# Substitutions in a nanobody against a DUF5104 domain-containing protein

The binder covered a mixed surface on its target: one face of a β-sheet, the end of a helix and the loop that follows it. The sheet offered acidic side chains beside small and aromatic residues, while the loop exposed a methionine and a tryptophan. The target was a DUF5104 domain-containing protein from Eubacteriales, and the binder was a nanobody, a single antibody domain with three variable loops (CDR1 to CDR3) on a conserved framework. All structures and binding effects described here were computed, not measured. Each trial was compared with the reference, meaning the best design so far.

Target sequence: MFSQNSKKDIEDINKQISSFFEFIDGDIQEYSGDCASSSENNNGNKRIELDGMYHISTSKNEYYLNFYMVYKADDVPSDIGLSKIEIATEQTVNRENFMWDTSENGIFVVRE

Starting binder sequence: EVQLVESGGGLVQAGGSLRLSCVASGITISNKIMAWYRQPPGNERDWVATIFLSSTLYADSVKGRFTVSRDNAKNTLYLQMNSLEPEDTATYYCWDKRRDIWGQGTLVTVSS

Predicted structure:
């Protein structure tokens, strides 16, 4: 389930997914990382979010992946779902002026 | 209101050390993806280091010389900078990835 705040037509989402998985080259050999939930309660209205950050080693390359999703949002149900998952190579992360995407566009984002 | 306030910058001779602090208010940083960036004079911001839970990541240019850490009781992020070089001269910013919130920055000048 995708967050309604990251709205794209179904054709665009399919292209994002295809590009995202085609970007990963080689066989996965190791991965490490973690995810964390955070929660708040505002007068009985709960919000639960998940952040994750992973390093992935394949036979061909090294990648950093992060995601953000909203599991529960009583005040803003349209936020619920996967908001973004991003991937970049280690080389890209180390480039001058690199930043992860902070826009509301795109759910599956390849950073080249 | 969420605020990040950096401090600890100053003038230091090459080979020296400095510890930067970023005090957060309005959010709890212990379970957030937090980062340090730097902006050399006349240039764009460059990634320096990221911390998430027990995981730390460093740009190649600072690996082995800089250490990111946090003190959860003080809600404060740190950057320990050792073996400073003139190329480390920059304004250093802390960043909350999810909220896309930056501090005002603290200037570090490394003289030869």
């Amino acid at each position: 389930m995708f967050s309604q705040n990251s709205k794209k037509d179904i054709e665009d989402i399919n292209k994002q997914i295809s590009s995202f998985f085609e970007f990963i080259d080689g066989d996965i050999q190791e991965y490490s990382g973690d995810c964390a939930s955070s929660s708040e309660n505002n007068n009985g209205n709960k919000r639960i979010e998940l952040d994750g950050m992973y390093h992935i080693s394949t036979s061909k390359n090294e990648y950093y992946l992060n995601f953000y999703m909203v599991y529960k949002a009583d005040d803003v149900p349209s936020d619920i779902g996967l908001s973004k998952i991003e991937i970049a190579t280690e080389q890209t992360v180390n480039r001058e002026n690199f930043m992860w995407d902070t826009s509301e566009n795109g759910i599956f984002v390849v950073r080249e | 209101e969420v605020q990040l306030v950096e401090s600890g910058g100053g003038l230091v001779q090459a080979g020296g050390s400095l510890r930067l602090s970023c005090v957060a208010s309005g959010i709890t940083i212990s379970n957030k993806i937090m980062a340090w960036y730097r902006q050399p004079p006349g240039n764009e911001r460059d990634w320096v280091a990221t911390i998430f839970l027990s995981s730390t990541l460093y740009a190649d240019s600072v690996k082995g010389r800089f250490t990111v850490s946090r003190d959860n009781a003080k809600n404060t992020l740190y950057l320990q900078m050792n073996s400073l070089e003139p190329e480390d001269t920059a304004t250093y910013y802390c960043w909350d990835k999810r909220r896309d919130i930056w501090g005002q920055g603290t200037l570090v000048t490394v003289s030869s």

Residues are numbered sequentially along each chain, not by an antibody scheme. In the starting model, CDR2 lay over the sheet, with binder Phe52 as its broadest contact. CDR3 reached the target's acidic Glu49 and Asp51 through binder Arg98. Framework residues Tyr37, Glu44, Asp46 and Trp47 met the target's helix end and the loop from Arg95 to Asp101.

## Trial 1: p.Arg98Lys

Binder Arg98, in CDR3, formed salt bridges with target Glu49 and Asp51 and lay against target Tyr68. The substitution kept the positive charge on a slimmer side chain.

Curator note: with p.Arg98Lys in place, the binder was predicted to bind the target worse. The reference was kept. The variant had no reliable modelled placement, so its new contacts are unknown. Charge was conserved, so its loss cannot be the cause; lysine's smaller charged group may have served the two acids less well.

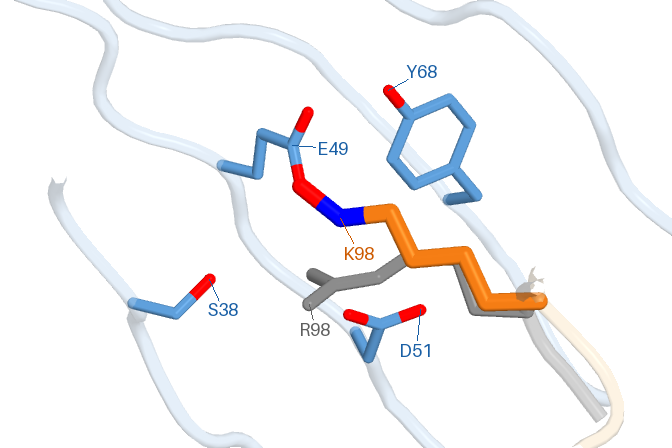
p.Arg98Lys, with the old side chain in gray, the new one in orange and target residues Ser38, Glu49, Asp51 and Tyr68 in blue. The close-ups each come from a single predicted structure, whose polar contacts are dashed; a bond that most other predictions lack is treated as absent in the text.

## Trial 2: p.Leu53Asn, p.Ala59Tyr and p.Asp100Glu

In CDR2, binder Leu53 packed against target Asp34 and Ala36, and binder Ala59 made only marginal contact with target Asn94. In CDR3, binder Asp100 rested on target Thr102.

The modelling suggested that the three substitutions together loosened binding to the target, and none was carried forward. The model could not place the variant with confidence. Swapping apolar Leu53 for a polar residue may have weakened its packing, but the trial did not separate the three effects.

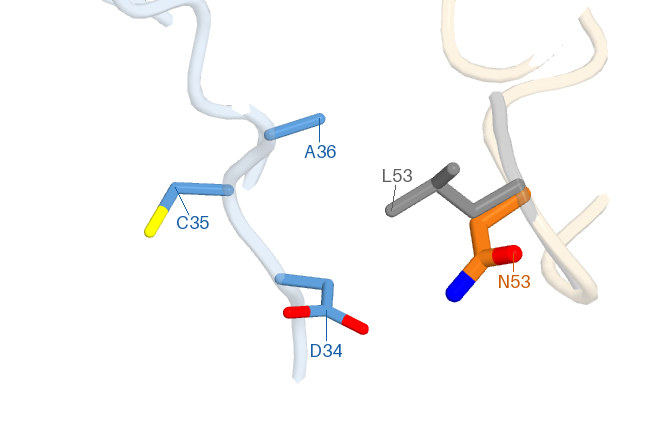
p.Leu53Asn, laid onto the earlier design's pose, near target residues Asp34, Cys35 and Ala36.

## Trial 3: p.Phe52Leu and p.Lys97Tyr

Binder Phe52, in CDR2, packed across target Cys35, Ala36, Asp51, Gly52 and Met53. Binder Lys97, in CDR3, hydrogen-bonded to target Asn66 and packed on target Trp100.

Looking at the pair, the predicted binding verdict was unfavorable, and the reference stood. No dependable arrangement of the new side chains emerged. One substitution removed an aromatic ring and the other a positive charge near acidic residues; either loss could have contributed.

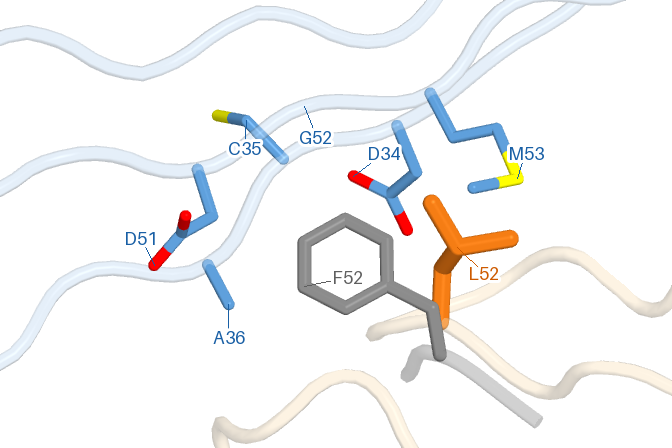
p.Phe52Leu among target residues Asp34, Cys35, Ala36, Asp51, Gly52 and Met53.

## Trial 4: p.Ile33Leu

Binder Ile33, in CDR1, packed on target Met53. Leucine has the same size and is also apolar, but it branches at a different point.

Predicted affinity after p.Ile33Leu stood below that of the reference, which therefore kept Ile33. The interface of the variant was not resolved well enough to read. With size and polarity matched, the difference in side-chain shape is the likeliest reason.

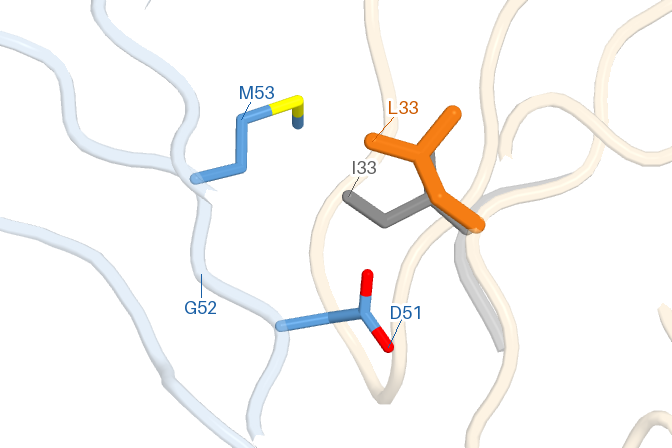
p.Ile33Leu beside target residues Asp51, Gly52 and Met53.

## Trial 5: p.Ile33Val and p.Ala59Gly

The first substitution shortened binder Ile33, which packed on target Met53. The second removed the small side chain of binder Ala59, which only grazed target Asn94.

Relative to the reference, the pair was predicted to disfavor complex formation with the target. Neither change was kept. The new contacts could not be established. Both side chains became smaller, so some lost packing is plausible, though its share at each site is unknown.

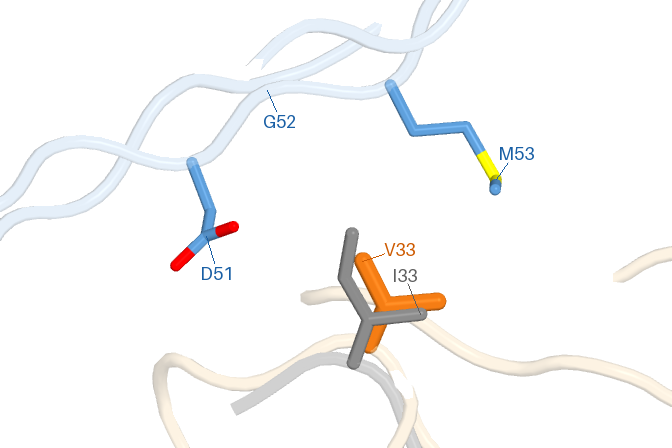
p.Ile33Val beside target residues Asp51, Gly52 and Met53.

## Trial 6: p.Leu53Pro

Binder Leu53 still packed on target Asp34 and Ala36 in the reference. Here it was replaced alone, by a residue whose side chain closes back onto the backbone.

p.Leu53Pro was predicted to be unfavorable for binding, and Leu53 was retained. The modelling gave no trustworthy view of the altered loop. Proline's rigidity may have kept CDR2 from following the sheet as before.

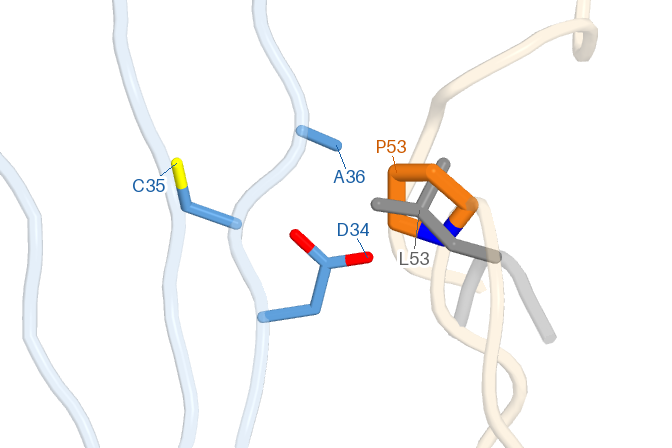
p.Leu53Pro near target residues Asp34, Cys35 and Ala36.

## Trial 7: p.Phe52Glu and p.Arg98Asn

Binder Phe52 contributed its broad packing over target Cys35, Ala36, Asp51, Gly52 and Met53. Binder Arg98 supplied the salt bridges to target Glu49 and Asp51, plus packing on Tyr68.

Curator note: with both substitutions in place, the binder was predicted to bind the target worse. The reference did not change. The position of the variant on the target remained uncertain. Together the substitutions added a negative charge and removed a positive one facing an acidic surface, so charge repulsion is a reasonable inference.

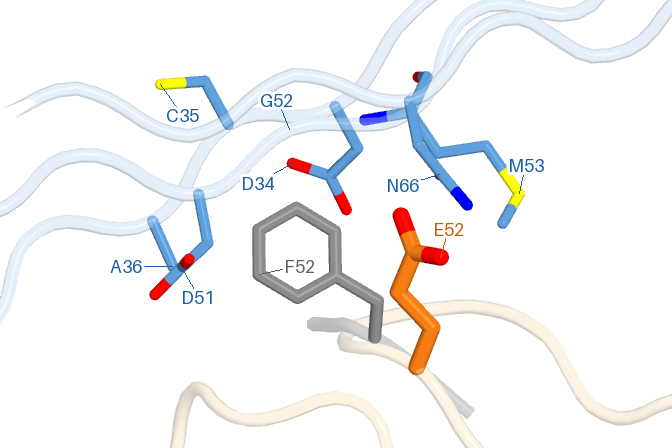
p.Phe52Glu among target residues Asp34, Cys35, Ala36, Asp51, Gly52, Met53 and Asn66.

## Trial 8: p.Asn31Leu

The side chain of binder Asn31, in CDR1, hydrogen-bonded to the backbone of target Ser37, and the residue also packed on target Ser38.

The modelling suggested that p.Asn31Leu, versus the reference, loosened binding to the target. Asn31 stayed. Contacts for the new leucine could not be assigned. Leucine's side chain cannot form hydrogen bonds, which may explain the result.

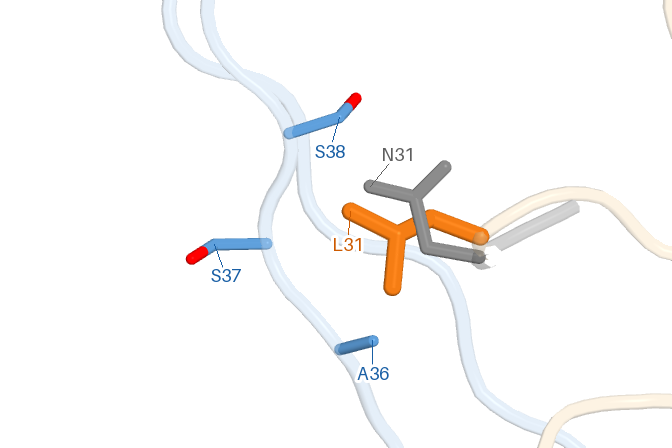
p.Asn31Leu near target residues Ala36, Ser37 and Ser38.

## Trial 9: p.Ile33Asn

Binder Ile33, packed on target Met53, was replaced by a shorter, polar side chain.

Looking at p.Ile33Asn, the predicted binding verdict was unfavorable, and the reference kept its isoleucine. The model left the new side chain's surroundings unsettled. Asparagine is a poorer partner than isoleucine for an apolar methionine, a likely reason for the drop.

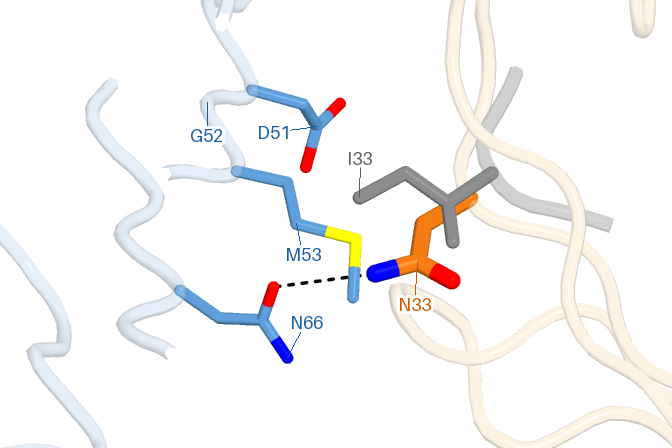
p.Ile33Asn beside target residues Asp51, Gly52, Met53 and Asn66.

## Trial 10: p.Phe52Leu and p.Tyr58Leu

Binder Phe52 packed on target Cys35, Ala36, Asp51, Gly52 and Met53. Binder Tyr58, also in CDR2, had only slight contact with target Asn94.

Predicted affinity after the double substitution stood below that of the reference, so neither leucine was carried forward. The variant's pose was too uncertain to interpret. Both substitutions removed an aromatic ring, and the loss at position 52, where contact was broader, may have mattered more.

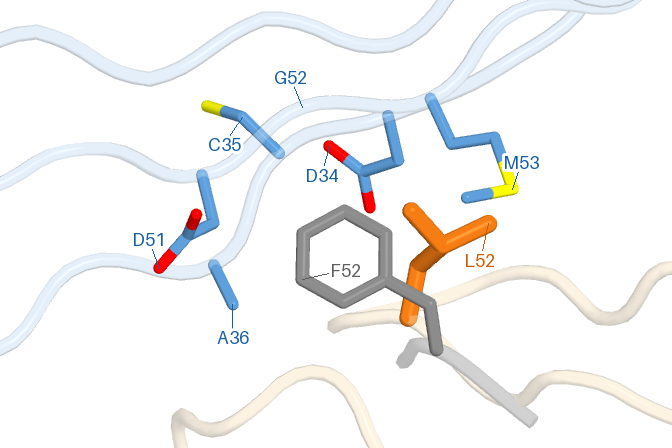
p.Phe52Leu among target residues Asp34, Cys35, Ala36, Asp51, Gly52 and Met53.

## Trial 11: p.Phe52Tyr, p.Leu57Phe and p.Arg98Gln

Binder Phe52 had its five-residue packing surface on the sheet. Binder Leu57, in CDR2, packed on target Met53 and Tyr64. Binder Arg98 held its salt bridges to target Glu49 and Asp51 and its contact with Tyr68.

Relative to the reference, the three substitutions together were predicted to favor complex formation with the target. All three were carried forward. Tyr52 packed on target Asp34, Cys35, Asp51 and Gly52, and its side chain hydrogen-bonded to the backbone of Ala36 and Asp51. Phe57 packed on target Gly33, Met53, Tyr54, His55 and Tyr64. Gln98 replaced the salt bridges with a hydrogen bond to Asp51. Binder Ser54 and Ser55 gained hydrogen bonds to target Asp34 and Gly33, while Asn31 lost its bond to Ser37. The added aromatic packing at position 57 is a plausible contributor, though no single substitution was isolated.

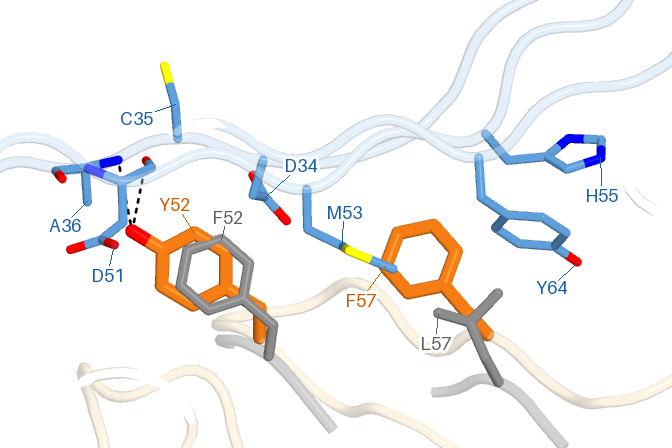
p.Phe52Tyr and p.Leu57Phe near target residues Asp34, Cys35, Ala36, Asp51, Met53, His55 and Tyr64.

## Trial 12: p.Tyr52Ile

Binder Tyr52 packed on target Asp34, Cys35, Asp51 and Gly52, with side-chain hydrogen bonds to the backbone of Ala36 and Asp51.

p.Tyr52Ile was predicted to be favorable for binding, and Ile52 entered the reference. It packed on target Asp34, Cys35, Ala36, Asp51 and Gly52. The two hydrogen bonds went, as did binder Lys97's packing on target Asn66. The contact changes alone do not clearly explain the gain; a compact, apolar side chain may simply have suited this part of the sheet better.

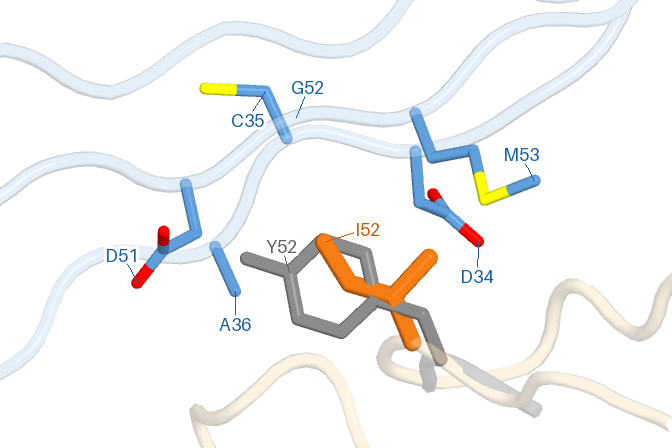
p.Tyr52Ile among target residues Asp34, Cys35, Ala36, Asp51, Gly52 and Met53.

## Trial 13: p.Ile33Gln and p.Gln98Gly

By this stage binder Ile33 packed on target Asp51 rather than Met53, and binder Gln98 hydrogen-bonded to target Glu49.

Curator note: with both substitutions in place, the binder was predicted to bind the target better. Both joined the reference. Gln33 kept the packing on target Asp51 and added a hydrogen bond to Asn66. Gly98 made a backbone hydrogen bond to Tyr68. Elsewhere, binder Lys32 gained a salt bridge with target Glu49, while Trp47, Ile52 and Phe57 each lost a contact. Gln33 offered a polar partner to polar Asn66, a likely benefit, but the trial did not separate it from the glycine.

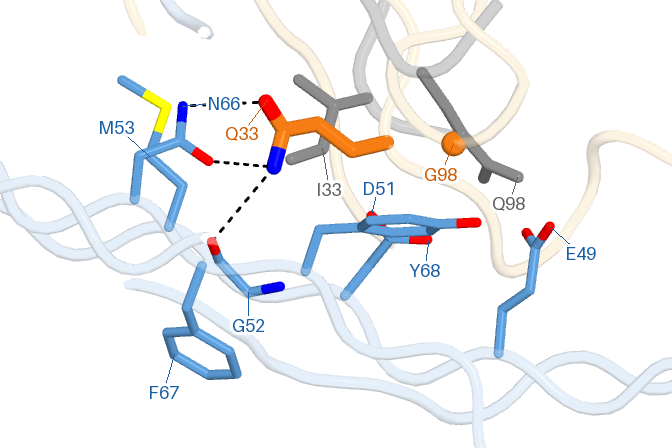
p.Ile33Gln and p.Gln98Gly near target residues Glu49, Asp51, Gly52, Met53, Asn66, Phe67 and Tyr68.

## Trial 14: p.Lys32Ile, p.Gln33Leu and p.Trp95His

Binder Lys32 formed a salt bridge with target Glu49. Binder Gln33 packed on target Asp51 and hydrogen-bonded to Asn66. Binder Trp95, in CDR3, packed on target Trp100 and Asp101.

The modelled complex suggested that the three substitutions, versus the reference, left binding to the target about unchanged. They were not carried forward. Ile32 made only faint contact with target Ser38 and Asp51, Leu33 kept the packing on Asp51, and His95 moved to Thr102. Binder Asp46 and Trp47 gained contacts with the target's Asn97, Phe98 and Trp100. These gains may have offset the lost polar contacts.

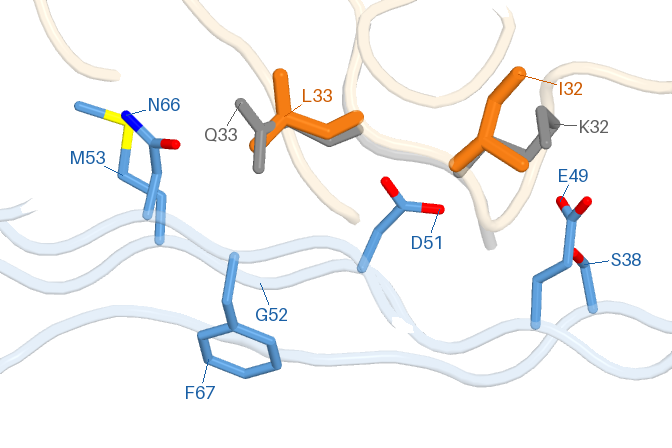
p.Lys32Ile and p.Gln33Leu near target residues Ser38, Glu49, Asp51, Gly52, Met53, Asn66 and Phe67.

## Trial 15: p.Leu53Phe and p.Gly98Leu

Binder Leu53 packed on target Asp34 and Ala36. Binder Gly98 offered only its backbone hydrogen bond to target Tyr68.

Looking at the pair, the predicted binding verdict was favorable, and both substitutions were carried forward. Phe53 packed on target Asp34, and Leu98 packed on Glu49 and Tyr68. Binder Arg45 gained a backbone-to-backbone hydrogen bond with target Asn97, Trp47 regained Tyr64, and Ile52 regained Ala36. Binder Asn31 lost its contacts with Ser37 and Ser38, and Lys32 lost its salt bridge. Leu98 supplied an apolar side chain against Tyr68 where glycine had none, a plausible part of the gain.

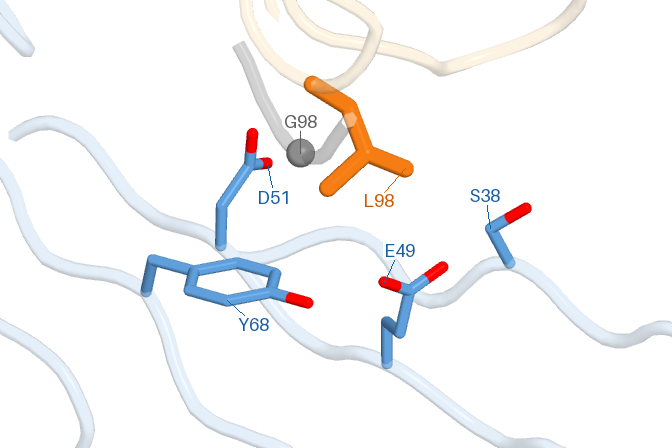
p.Gly98Leu near target residues Ser38, Glu49, Asp51 and Tyr68.

## Trial 16: p.Ile52Leu and p.Trp95Phe

Binder Ile52 packed on target Asp34, Cys35, Ala36 and Gly52, and binder Trp95 packed on target Met99 and Trp100.

Predicted affinity after the two substitutions stood far below that of the reference, which was left intact. Leu52 kept only target Asp34 and Gly52, while Phe95 packed on Thr102 instead. Binder Arg45, Trp47 and Phe57 also lost contacts with target Asn97, Tyr64 and His55, respectively. Reduced packing at both sites fits the drop, but their shares cannot be divided.

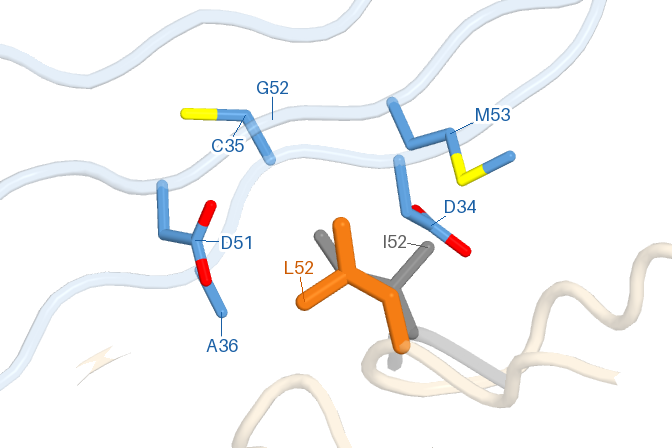
p.Ile52Leu among target residues Asp34, Cys35, Ala36, Asp51, Gly52 and Met53.

## Trial 17: p.Asn31Ile and p.Ser54Gln

In the reference, binder Asn31 had only a trace of contact with target Ala36. Binder Ser54 hydrogen-bonded to target Asp34 through both its backbone and its side chain.

Relative to the reference, the pair was predicted to disfavor complex formation strongly, and neither change was kept. The variant could not be positioned reliably. Glutamine is much longer than serine and may have disturbed the close contact with Asp34, although Ile31 could also have contributed.

## Trial 18: p.Phe57Ile, p.Tyr58Arg and p.Ala59Gly

Binder Phe57 packed on target Met53, Tyr54, His55 and Tyr64. Its neighbors Tyr58 and Ala59 had minor contact with target Tyr64 and Asn94, respectively.

The triple substitution was predicted to be highly unfavorable for binding, and the reference remained in place. Ile57 lost target His55 but kept the other three partners; Arg58 and Gly59 still made only minor contact. Binder Ser54 and Ser55 lost backbone hydrogen bonds to target Asp34, and Arg45 lost its bond to Asn97. New contacts from binder Gln33, Tyr37 and Glu44 evidently did not compensate. Losing the aromatic ring at position 57, beside aromatic target residues, is one likely factor.

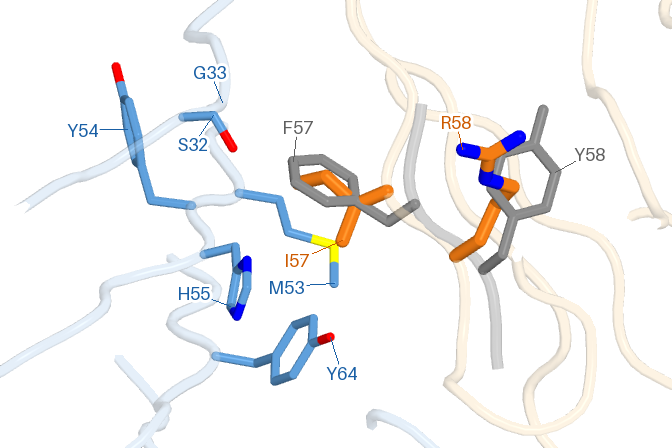
p.Phe57Ile and p.Tyr58Arg near target residues Ser32, Gly33, Met53, Tyr54, His55 and Tyr64.

## Trial 19: p.Gln33His, p.Trp95His and p.Leu98Tyr

Binder Gln33 hydrogen-bonded to target Asn66, Trp95 packed on target Met99 and Trp100, and Leu98 packed on target Glu49 and Tyr68.

Curator note: with all three substitutions in place, the binder was predicted to bind the target much worse. None was carried forward. His33 packed on target Met53 instead of bonding to Asn66, His95 was left with slight contact at Thr102, and Tyr98 packed on Asp51 and Tyr68. Binder Trp47 lost Met53 and Tyr64. The smaller His95 gave up packing, but the same residue had been tolerated in Trial 14, so it may not account for the drop by itself.

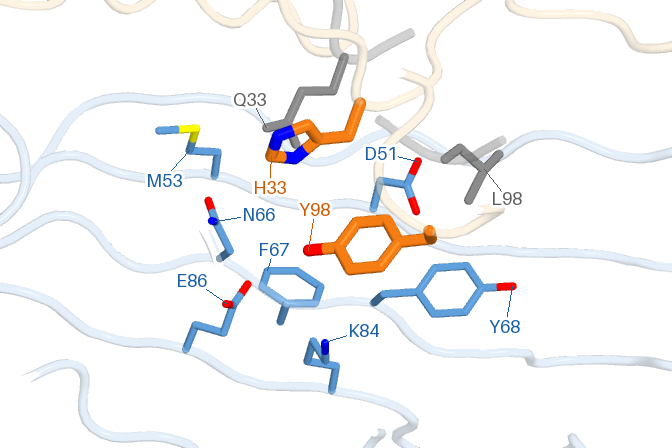
p.Gln33His and p.Leu98Tyr near target residues Asp51, Met53, Asn66, Phe67, Tyr68, Lys84 and Glu86.

## The best design

The best design was the reference set in Trial 15. It differed from the start by p.Ile33Gln, p.Phe52Ile, p.Leu53Phe, p.Leu57Phe and p.Arg98Leu, and its predicted binding was far better than that of the starting design.

Final binder sequence: EVQLVESGGGLVQAGGSLRLSCVASGITISNKQMAWYRQPPGNERDWVATIIFSSTFYADSVKGRFTVSRDNAKNTLYLQMNSLEPEDTATYYCWDKLRDIWGQGTLVTVSS

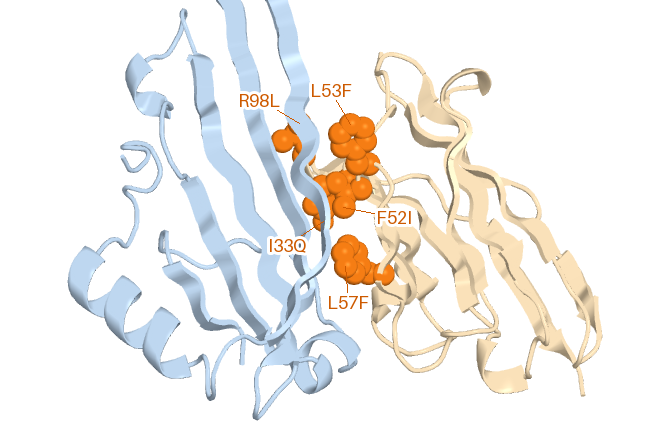
The whole final complex, with the target in pale blue, the binder in pale orange and the side chains that differ from the start as orange spheres.

## What this target wants from a binder

The predictions favored a CDR2 that lies closely on the sheet. At position 52, a compact apolar residue served best: isoleucine improved on tyrosine when tested alone, whereas leucine and glutamate appeared only in losing combinations. Phenylalanine at 57 suited target Met53, Tyr54, His55 and Tyr64, though it was never tested by itself. Phenylalanine at 53 came in with a winning pair, while proline there failed alone. Ser54 and Ser55 were worth keeping small and polar for their hydrogen bonds around target Gly33 and Asp34.

In CDR1, position 33 depended on context. Leucine and asparagine each failed alone in the starting design, yet glutamine, reaching target Asn66, was part of a later gain. Asn31 was best left polar, since leucine failed alone, although its hydrogen bond to Ser37 proved dispensable.

In CDR3, position 98 did not need a charge: lysine failed alone, while glutamine, glycine and then leucine each arrived in improved combinations. Leucine's packing on target Tyr68 was the final choice. Trp95 covered target Met99 and Trp100, and its replacements never brought a gain. Lys97 deserved keeping for its salt bridge with Asp51 and hydrogen bond to Asn66. In the framework, Tyr37, Glu44, Arg45, Asp46 and Trp47 held the loop after the helix and were never varied.

The main things to avoid were added negative charge near target Asp34, Glu49 and Asp51, a rigid proline in CDR2, and loss of the aromatic side chain at position 57. Where substitutions came together, these remain leads to test one at a time.